The target, a glycoside hydrolase from Emticicia (possibly one domain of it): MYVSANTRNLIKIARSYTGVPYRIGGNDERGLDCSGLLCNTFKEFGIQLPRVSWQQSEFFPAIDIPNIRTGDLVFFSVNGKIVNHAGIVTEVRGEDEVIFIHASTSKGVIEDNMMTNYWKARFASACRPDFAK

The starting binder, a nanobody numbered sequentially along its chain: QVKLEESGGGSVQAGGSLRLSCAASGHTDDRLRYGWFRQVPGKEREGVARIITVVSSTWYADSVRDRFTISQDNAKNTVYLQMNSLKLEDTAIYYCTLIYLRLDRPGSVRTVWGQGTQVTVSS

Modelled complex:
Amino acid sequence: MYVSANTRNLIKIARSYTGVPYRIGGNDERGLDCSGLLCNTFKEFGIQLPRVSWQQSEFFPAIDIPNIRTGDLVFFSVNGKIVNHAGIVTEVRGEDEVIFIHASTSKGVIEDNMMTNYWKARFASACRPDFAK
Amino acid sequence: QVKLEESGGGSVQAGGSLRLSCAASGHTDDRLRYGWFRQVPGKEREGVARIITVVSSTWYADSVRDRFTISQDNAKNTVYLQMNSLKLEDTAIYYCTLIYLRLDRPGSVRTVWGQGTQVTVSS
């Protein structure tokens, strides 16, 4: 699978935030929330994402499951109502192991498997960034 | 194993300048972010500056903005902190950090810390 230079750099930038603690409304090194992680990462490409995760989920063209690949944005509904959580796919290891980076409320910025029962049950949508600007 | 070695600390009068260096050694598949933290005895460690390596994007704590500059030399695996217009409250142990990737271990983004270098600012 070919991965563009922009996608590789996206992943590196997102991973550079590993360990930043969770903070509601957070947007810098002292704390981030899920949508803040995406905003900070995309700012390095001159792309200003919406601040709220449900709006982010509609910003780029949607992709079908199971077409998720490295660099895709993934969105979840933790409350069962609207999209309120977000992350970036960093690695696809197989059908049952798709790794994404996100701001976890309990652990800060970490990478998790979105194919666990917890995340599968909450999955809402995916979209694919377009860096042609 | 990855290691960080800080240097360039010491004593300086208020208003003076110092340049800290932090050299990284050991195998990495990618170096993702260098950071500088400082700790005053009796207080929590605080972030001072960081640089995201791939784009050289910087961030600074408000207390040091416009006085400190972080930079990197990728050929030497080294990050620097230029500290100008030093104040008494800048006195602290300064620690370098590196967030890096190892591909030969599963899912492995790691953080390493240096042992620290003392900066003392006197009037």

The site centres on a target helix bearing Lys12, Arg15, Ser16 and Tyr17, where the binder rests Leu32, Ile52 and Val54. Around these, binder Asp30 pairs with target Lys12, binder Arg33 and Arg50 with target Glu29, and binder Ser57 hydrogen-bonds to target Glu44. All structures and binding outcomes here are computed, with nothing measured in the lab. Each round mutates the best design so far, called the template.

## Round 1

Do lysine in place of Ile52, leucine in place of Ser57, asparagine in place of Leu101 and alanine in place of Gly107 weaken predicted binding?

Result: Yes, greatly, and no reliable pose emerges. Ile52 lies against target Ser16 and Tyr17, where a charge may be hard to bury, and leucine cannot make serine's hydrogen bond to target Glu44.

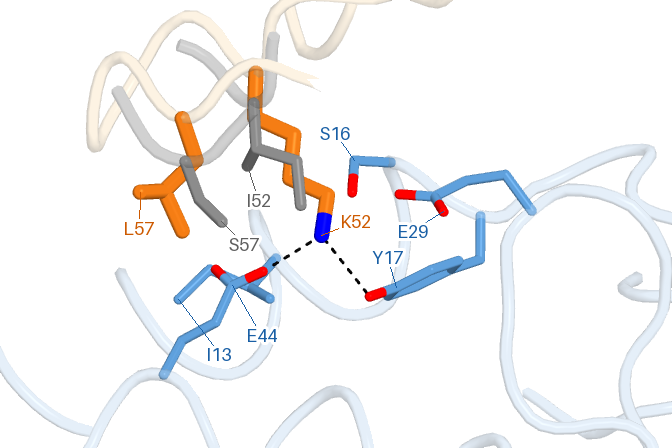
Lysine for Ile52 and leucine for Ser57 near target Ser16, Tyr17 and Glu44, with old side chains gray, new ones orange and target residues blue. Only one of the repeated predictions is pictured each time, with dashes for its possible hydrogen bonds; only those that persist from model to model count as bonds in the text.

## Round 2

Is predicted affinity gained with threonine in place of Asp30, lysine in place of Arg33 and Ser57, and asparagine in place of Arg50?

Result: No, it drops sharply. The binder's placement becomes uncertain, plausibly because neutral side chains at 30 and 50 cannot keep the salt bridges to target Lys12 and Glu29.

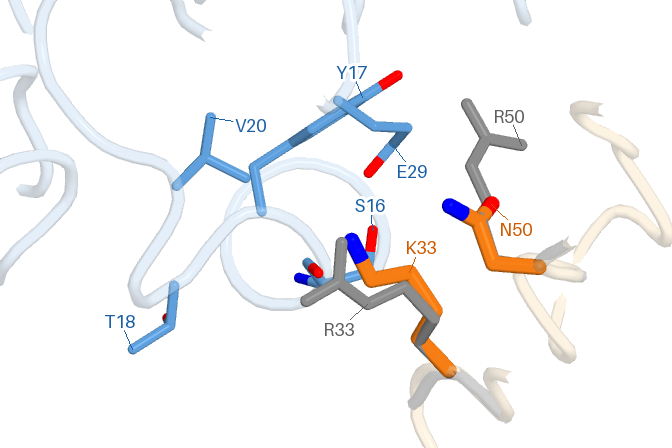
Lysine for Arg33 and asparagine for Arg50, laid onto the template's pose near target Ser16, Tyr17 and Glu29.

## Round 3

With alanine in place of Trp59 and glutamate in place of Leu101, is the variant predicted to bind more tightly than the template?

Result: No, less tightly. Glu101 forms a salt bridge with target Arg15, which leucine only grazes, but alanine loses tryptophan's contact with target Glu29. Binder Ile52 also slips off target Ser16. The lost packing seems to outweigh the new charge pair.

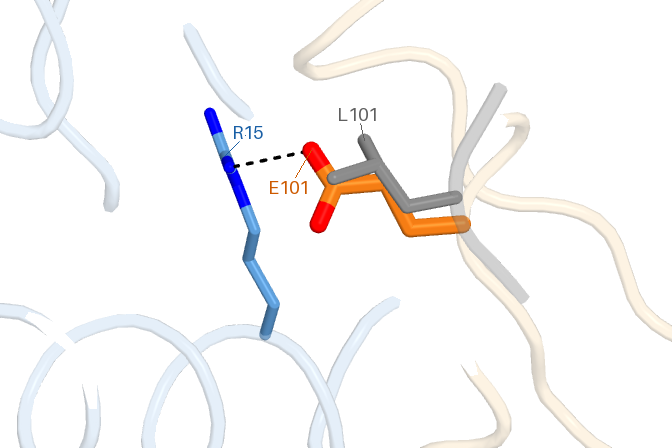
Glutamate for Leu101 beside target Arg15.

## Round 4

Do histidine in place of Arg33, tryptophan in place of Ile52, serine in place of Val54 and tyrosine in place of Trp59 make a weaker predicted binder?

Result: Yes, much weaker, with no dependable pose. Tryptophan may be too bulky against target Ser16 and Tyr17, while serine offers less nonpolar surface to target Lys12 and Ile13.

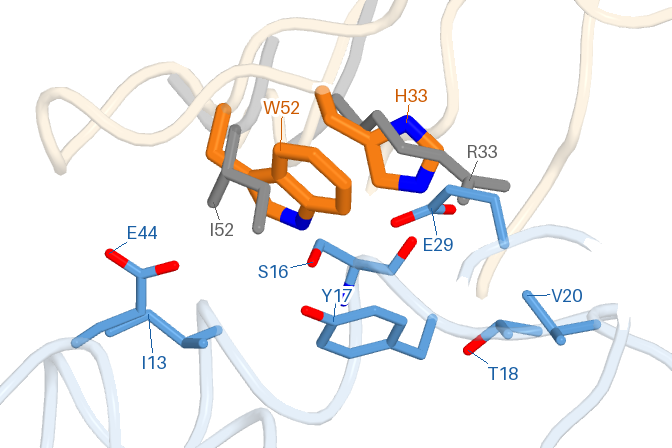
Tryptophan for Ile52 and histidine for Arg33, laid onto the template's pose near target Ser16, Tyr17 and Glu29.

## Round 5

Does predicted affinity rise with asparagine in place of Asp30, valine in place of Leu32, isoleucine in place of Arg50 and proline in place of Val54?

Result: No, it falls steeply, and the docking is uncertain. Isoleucine can neither pair with target Glu29 nor hydrogen-bond to target Tyr17, and asparagine lacks the charge that suits target Lys12. Any of the mutations could contribute.

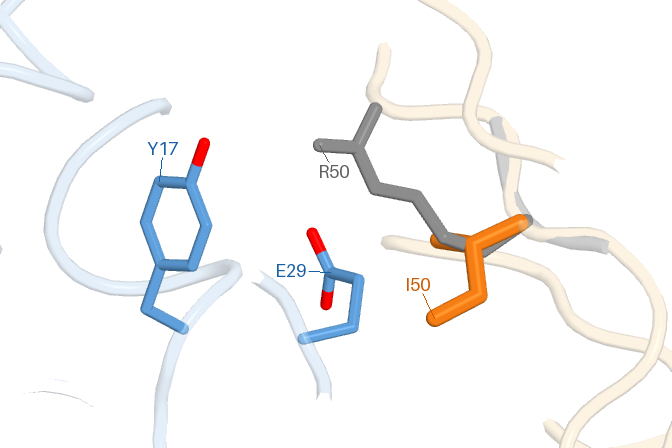
Isoleucine for Arg50, laid onto the template's pose beside target Tyr17 and Glu29.

## Round 6

Is tighter binding expected with valine in place of Leu32, glycine in place of Arg33, leucine in place of Ile52 and isoleucine in place of Val55?

Result: No, far looser binding, without a trustworthy pose. Leu32 spans target Lys12, Arg15 and Ser16, and valine may fall short. Leucine at 52 keeps the size but moves the branch, which could spoil a close fit.

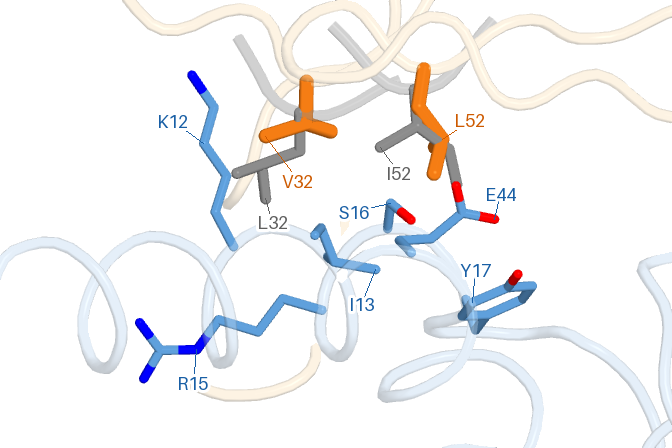
Valine for Leu32 and leucine for Ile52 near target Lys12, Arg15, Ser16 and Tyr17.

## Round 7

Do valine in place of Ile52 and asparagine in place of Ile99 weaken modelled binding?

Result: Yes, greatly. Valine, one carbon shorter, keeps target Ser16 but loses Tyr17. Asn99 gains a hydrogen bond to the backbone of target Thr18, which may not repay the cost of tucking a polar group into the interface.

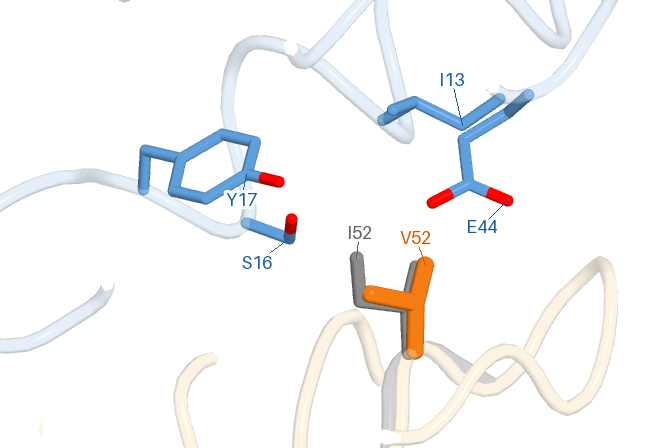
Valine for Ile52 beside target Ser16 and Tyr17.

## Round 8

Is there a predicted affinity gain from isoleucine in place of Leu32, leucine in place of Ile52, methionine in place of Ile99 and valine in place of Pro106?

Result: No, a large loss, with no settled pose. All the new side chains are nonpolar, which suggests that shape matters too, perhaps where positions 32 and 52 meet target Ser16.

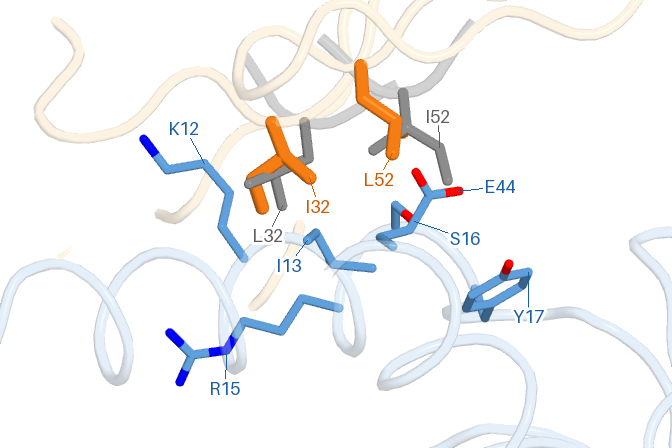
Isoleucine for Leu32 and leucine for Ile52 near target Lys12, Arg15, Ser16 and Tyr17.

## Round 9

With isoleucine in place of Val54, valine in place of Ile99, tyrosine in place of Pro106 and threonine in place of Gly107, is binding predicted to be tighter?

Result: Yes, tighter, and this becomes the template. Ile54 keeps target Lys12 and Ile13 and reaches Asn9. In CDR3, where proline and glycine only brush target Arg93, Tyr106 lies against target Glu91 and Arg93, and Thr107 against Arg15. Val99 remains a light contact.

Binder Trp59 also spreads onto target Asp28 and Arg30, and binder Arg33 bonds to the backbone of target Thr18. The wider footprint probably helps, though no single mutation can take the credit.

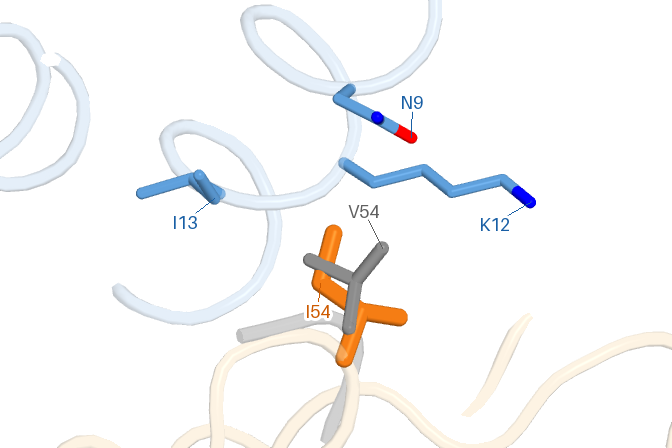
Isoleucine for Val54 beside target Asn9, Lys12 and Ile13.

## Round 10

Do asparagine in place of Arg50 and leucine in place of Thr107 weaken predicted binding?

Result: Yes, by a wide margin. Asn50 loses the salt bridge to target Glu29 and the hydrogen bond to Tyr17, probably for want of charge and reach. Leu107 only skims target Arg15, which threonine rests on.

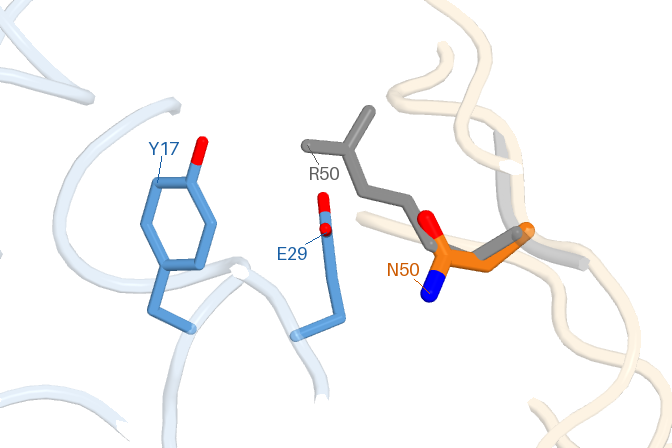
Asparagine for Arg50 beside target Tyr17 and Glu29.

## Round 11

Do phenylalanine in place of Leu32 and serine in place of Ile52 raise predicted affinity?

Result: No, they cut it sharply and leave the pose in doubt. A rigid ring may crowd the target helix around Arg15, while serine likely leaves a gap beside target Tyr17.

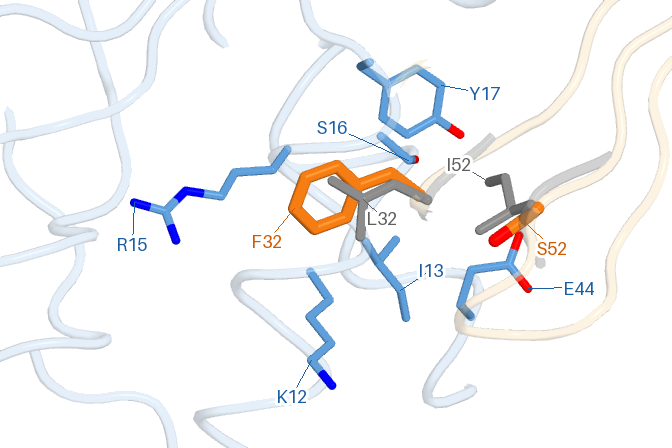
Phenylalanine for Leu32 and serine for Ile52, laid onto the template's pose near target Arg15, Ser16 and Tyr17.

## Round 12

Is binding expected to tighten with phenylalanine in place of Leu32 and leucine in place of Ile52?

Result: No, it loosens greatly, again with no reliable pose. Keeping 52 nonpolar does not rescue the phenylalanine variant, and either mutation could disturb the fit around target Ser16.

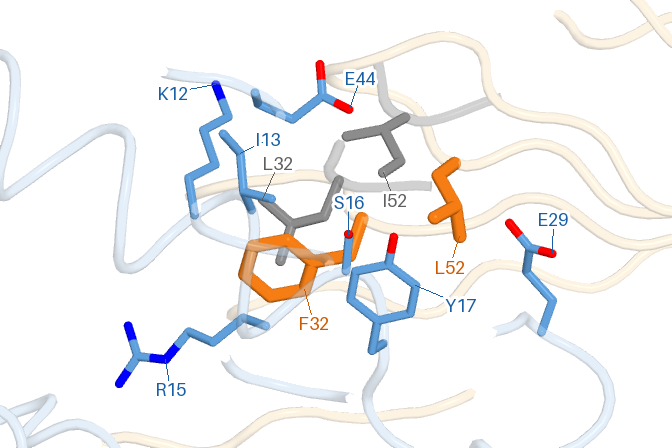
Phenylalanine for Leu32 and leucine for Ile52 near target Arg15, Ser16 and Tyr17.

## Round 13

Do lysine in place of Arg50, asparagine in place of Ser57, alanine in place of Val99 and aspartate in place of Thr107 make a weaker predicted binder?

Result: Yes, far weaker, and its placement is uncertain. Lysine keeps the charge but may not bridge target Glu29 and Tyr17 as arginine's broad tip does. Asp107 could suit target Arg15 yet be repelled by nearby Glu91.

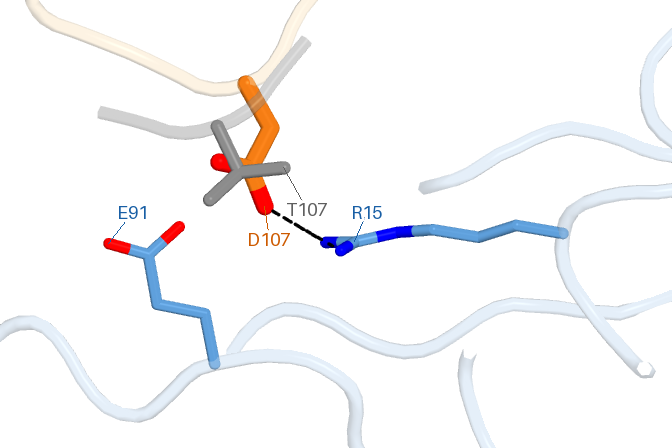
Aspartate for Thr107 near target Arg15 and Glu91.

## Round 14

Does predicted affinity improve with alanine in place of Arg33, valine in place of Ile54, glycine in place of Ser56 and valine in place of Thr107?

Result: No, it is about unchanged, and the template stays. Ala33 still touches target Ser16 but gives up arginine's hydrogen bonds and salt bridge. Val54 keeps only target Lys12, Val107 makes glancing contacts, and position 56 has no steady partner either way.

The contacts do not fully explain this tolerance. Binder Arg50, newly bonded to the backbone of target Ser16, may partly compensate.

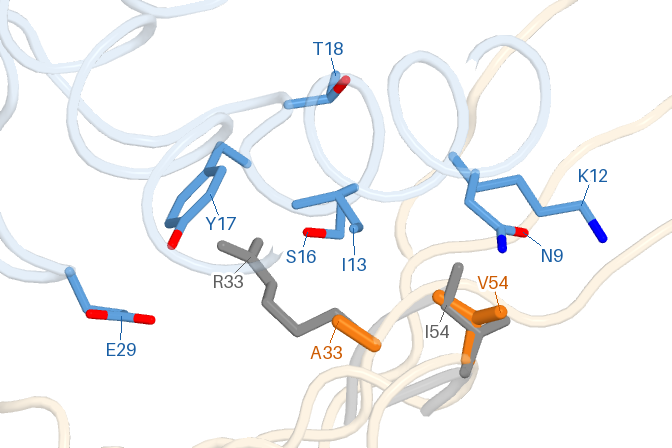
Alanine for Arg33 and valine for Ile54 near target Lys12, Ile13, Ser16 and Glu29.

## Round 15

With glycine in place of Arg50 and tryptophan in place of Tyr106, is the variant predicted to bind more tightly?

Result: No, less tightly. Trp106 covers target Glu91 and Arg93 as tyrosine does, but Gly50 loses hold of the target, and binder Arg33 no longer pairs with target Glu29. A new salt bridge from binder Asp62 to target Arg30 apparently cannot make up for this.

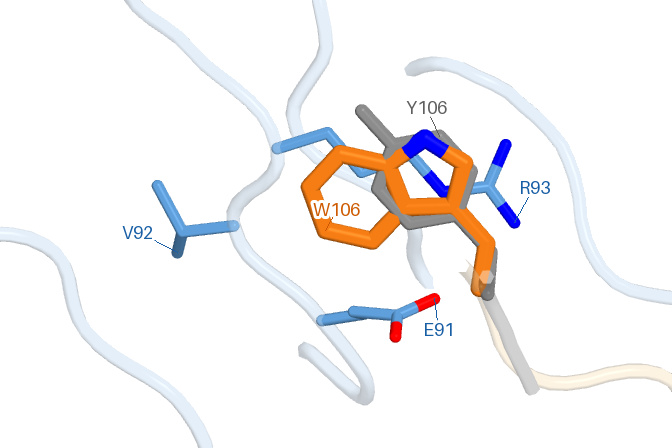
Tryptophan for Tyr106 beside target Glu91, Val92 and Arg93.

## Round 16

Do lysine in place of Arg33 and leucine in place of Arg50 weaken computed binding?

Result: Yes, they weaken it. Lys33 preserves the salt bridge to target Glu29 and the bond to Ser16, though not to Thr18. Leu50 touches target Glu29 but makes none of arginine's polar bonds, the likelier cost given that alanine at 33 is tolerated in round 14.

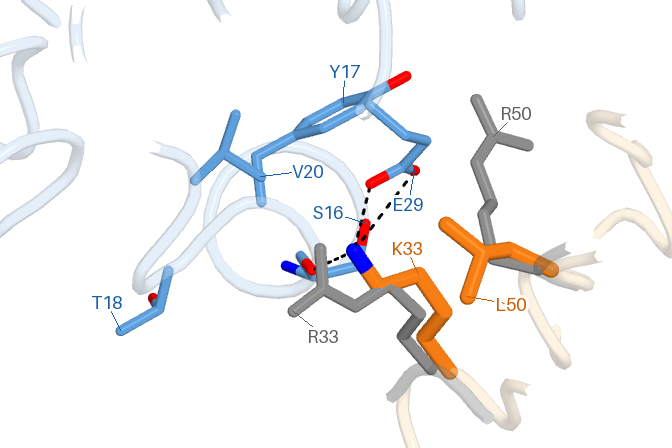
Lysine for Arg33 and leucine for Arg50 near target Ser16, Tyr17, Thr18 and Glu29.

## Round 17

Do threonine in place of Leu101 and tryptophan in place of Tyr106 bring a predicted gain in affinity?

Result: Yes, affinity improves, and both are kept. Thr101 gives up leucine's contact with target Arg15, while Trp106 rests on target Glu91 and Arg93. Binder Thr107 now hydrogen-bonds to target Glu91 through both backbone and side chain, which may explain the gain. Round 15 shares the tryptophan, so losing Arg50 probably accounts for that setback.

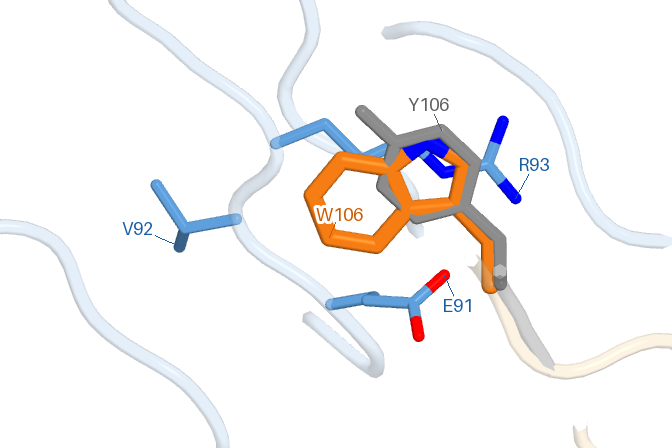
Tryptophan in place of Tyr106, with target Glu91, Val92 and Arg93.

## What this target wants

The best design, carrying the mutations of rounds 9 and 17: QVKLEESGGGSVQAGGSLRLSCAASGHTDDRLRYGWFRQVPGKEREGVARIITIVSSTWYADSVRDRFTISQDNAKNTVYLQMNSLKLEDTAIYYCTLVYTRLDRWTSVRTVWGQGTQVTVSS

Its modelled interface is confident, and it is predicted to bind far better than the starting nanobody.

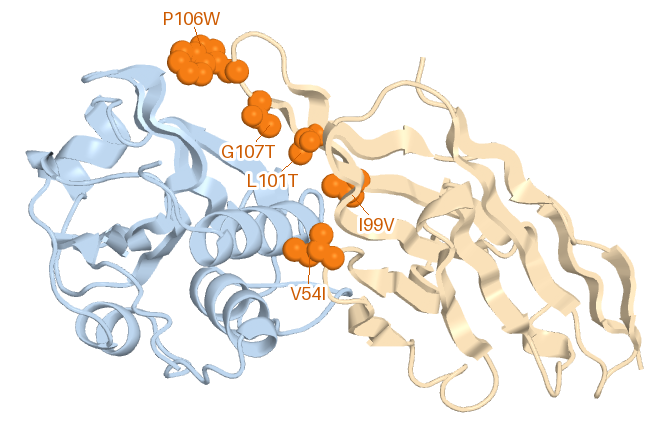
The final complex, target pale blue and binder pale orange, with side chains that differ from the start as orange spheres.

The predictions favor keeping binder Leu32 and Ile52 against the target helix, and Arg50 between target Glu29 and Tyr17. Every variant that replaces one of them fares worse, although always alongside other mutations. Binder Arg33 looks more negotiable.

Around that core, the favored design has an acidic residue at 30 for target Lys12, isoleucine at 54 for target Asn9 and Ile13, a small hydrogen-bonding side chain at 57 for target Glu44, and tryptophan at 59 over the target's Glu29 loop. In CDR3, the predictions favor a large aromatic at 106 against target Glu91 and Arg93, with threonine beside it at 107. They argue against reshaping the core, even with similar side chains, and against trading established packing for an isolated salt bridge or hydrogen bond.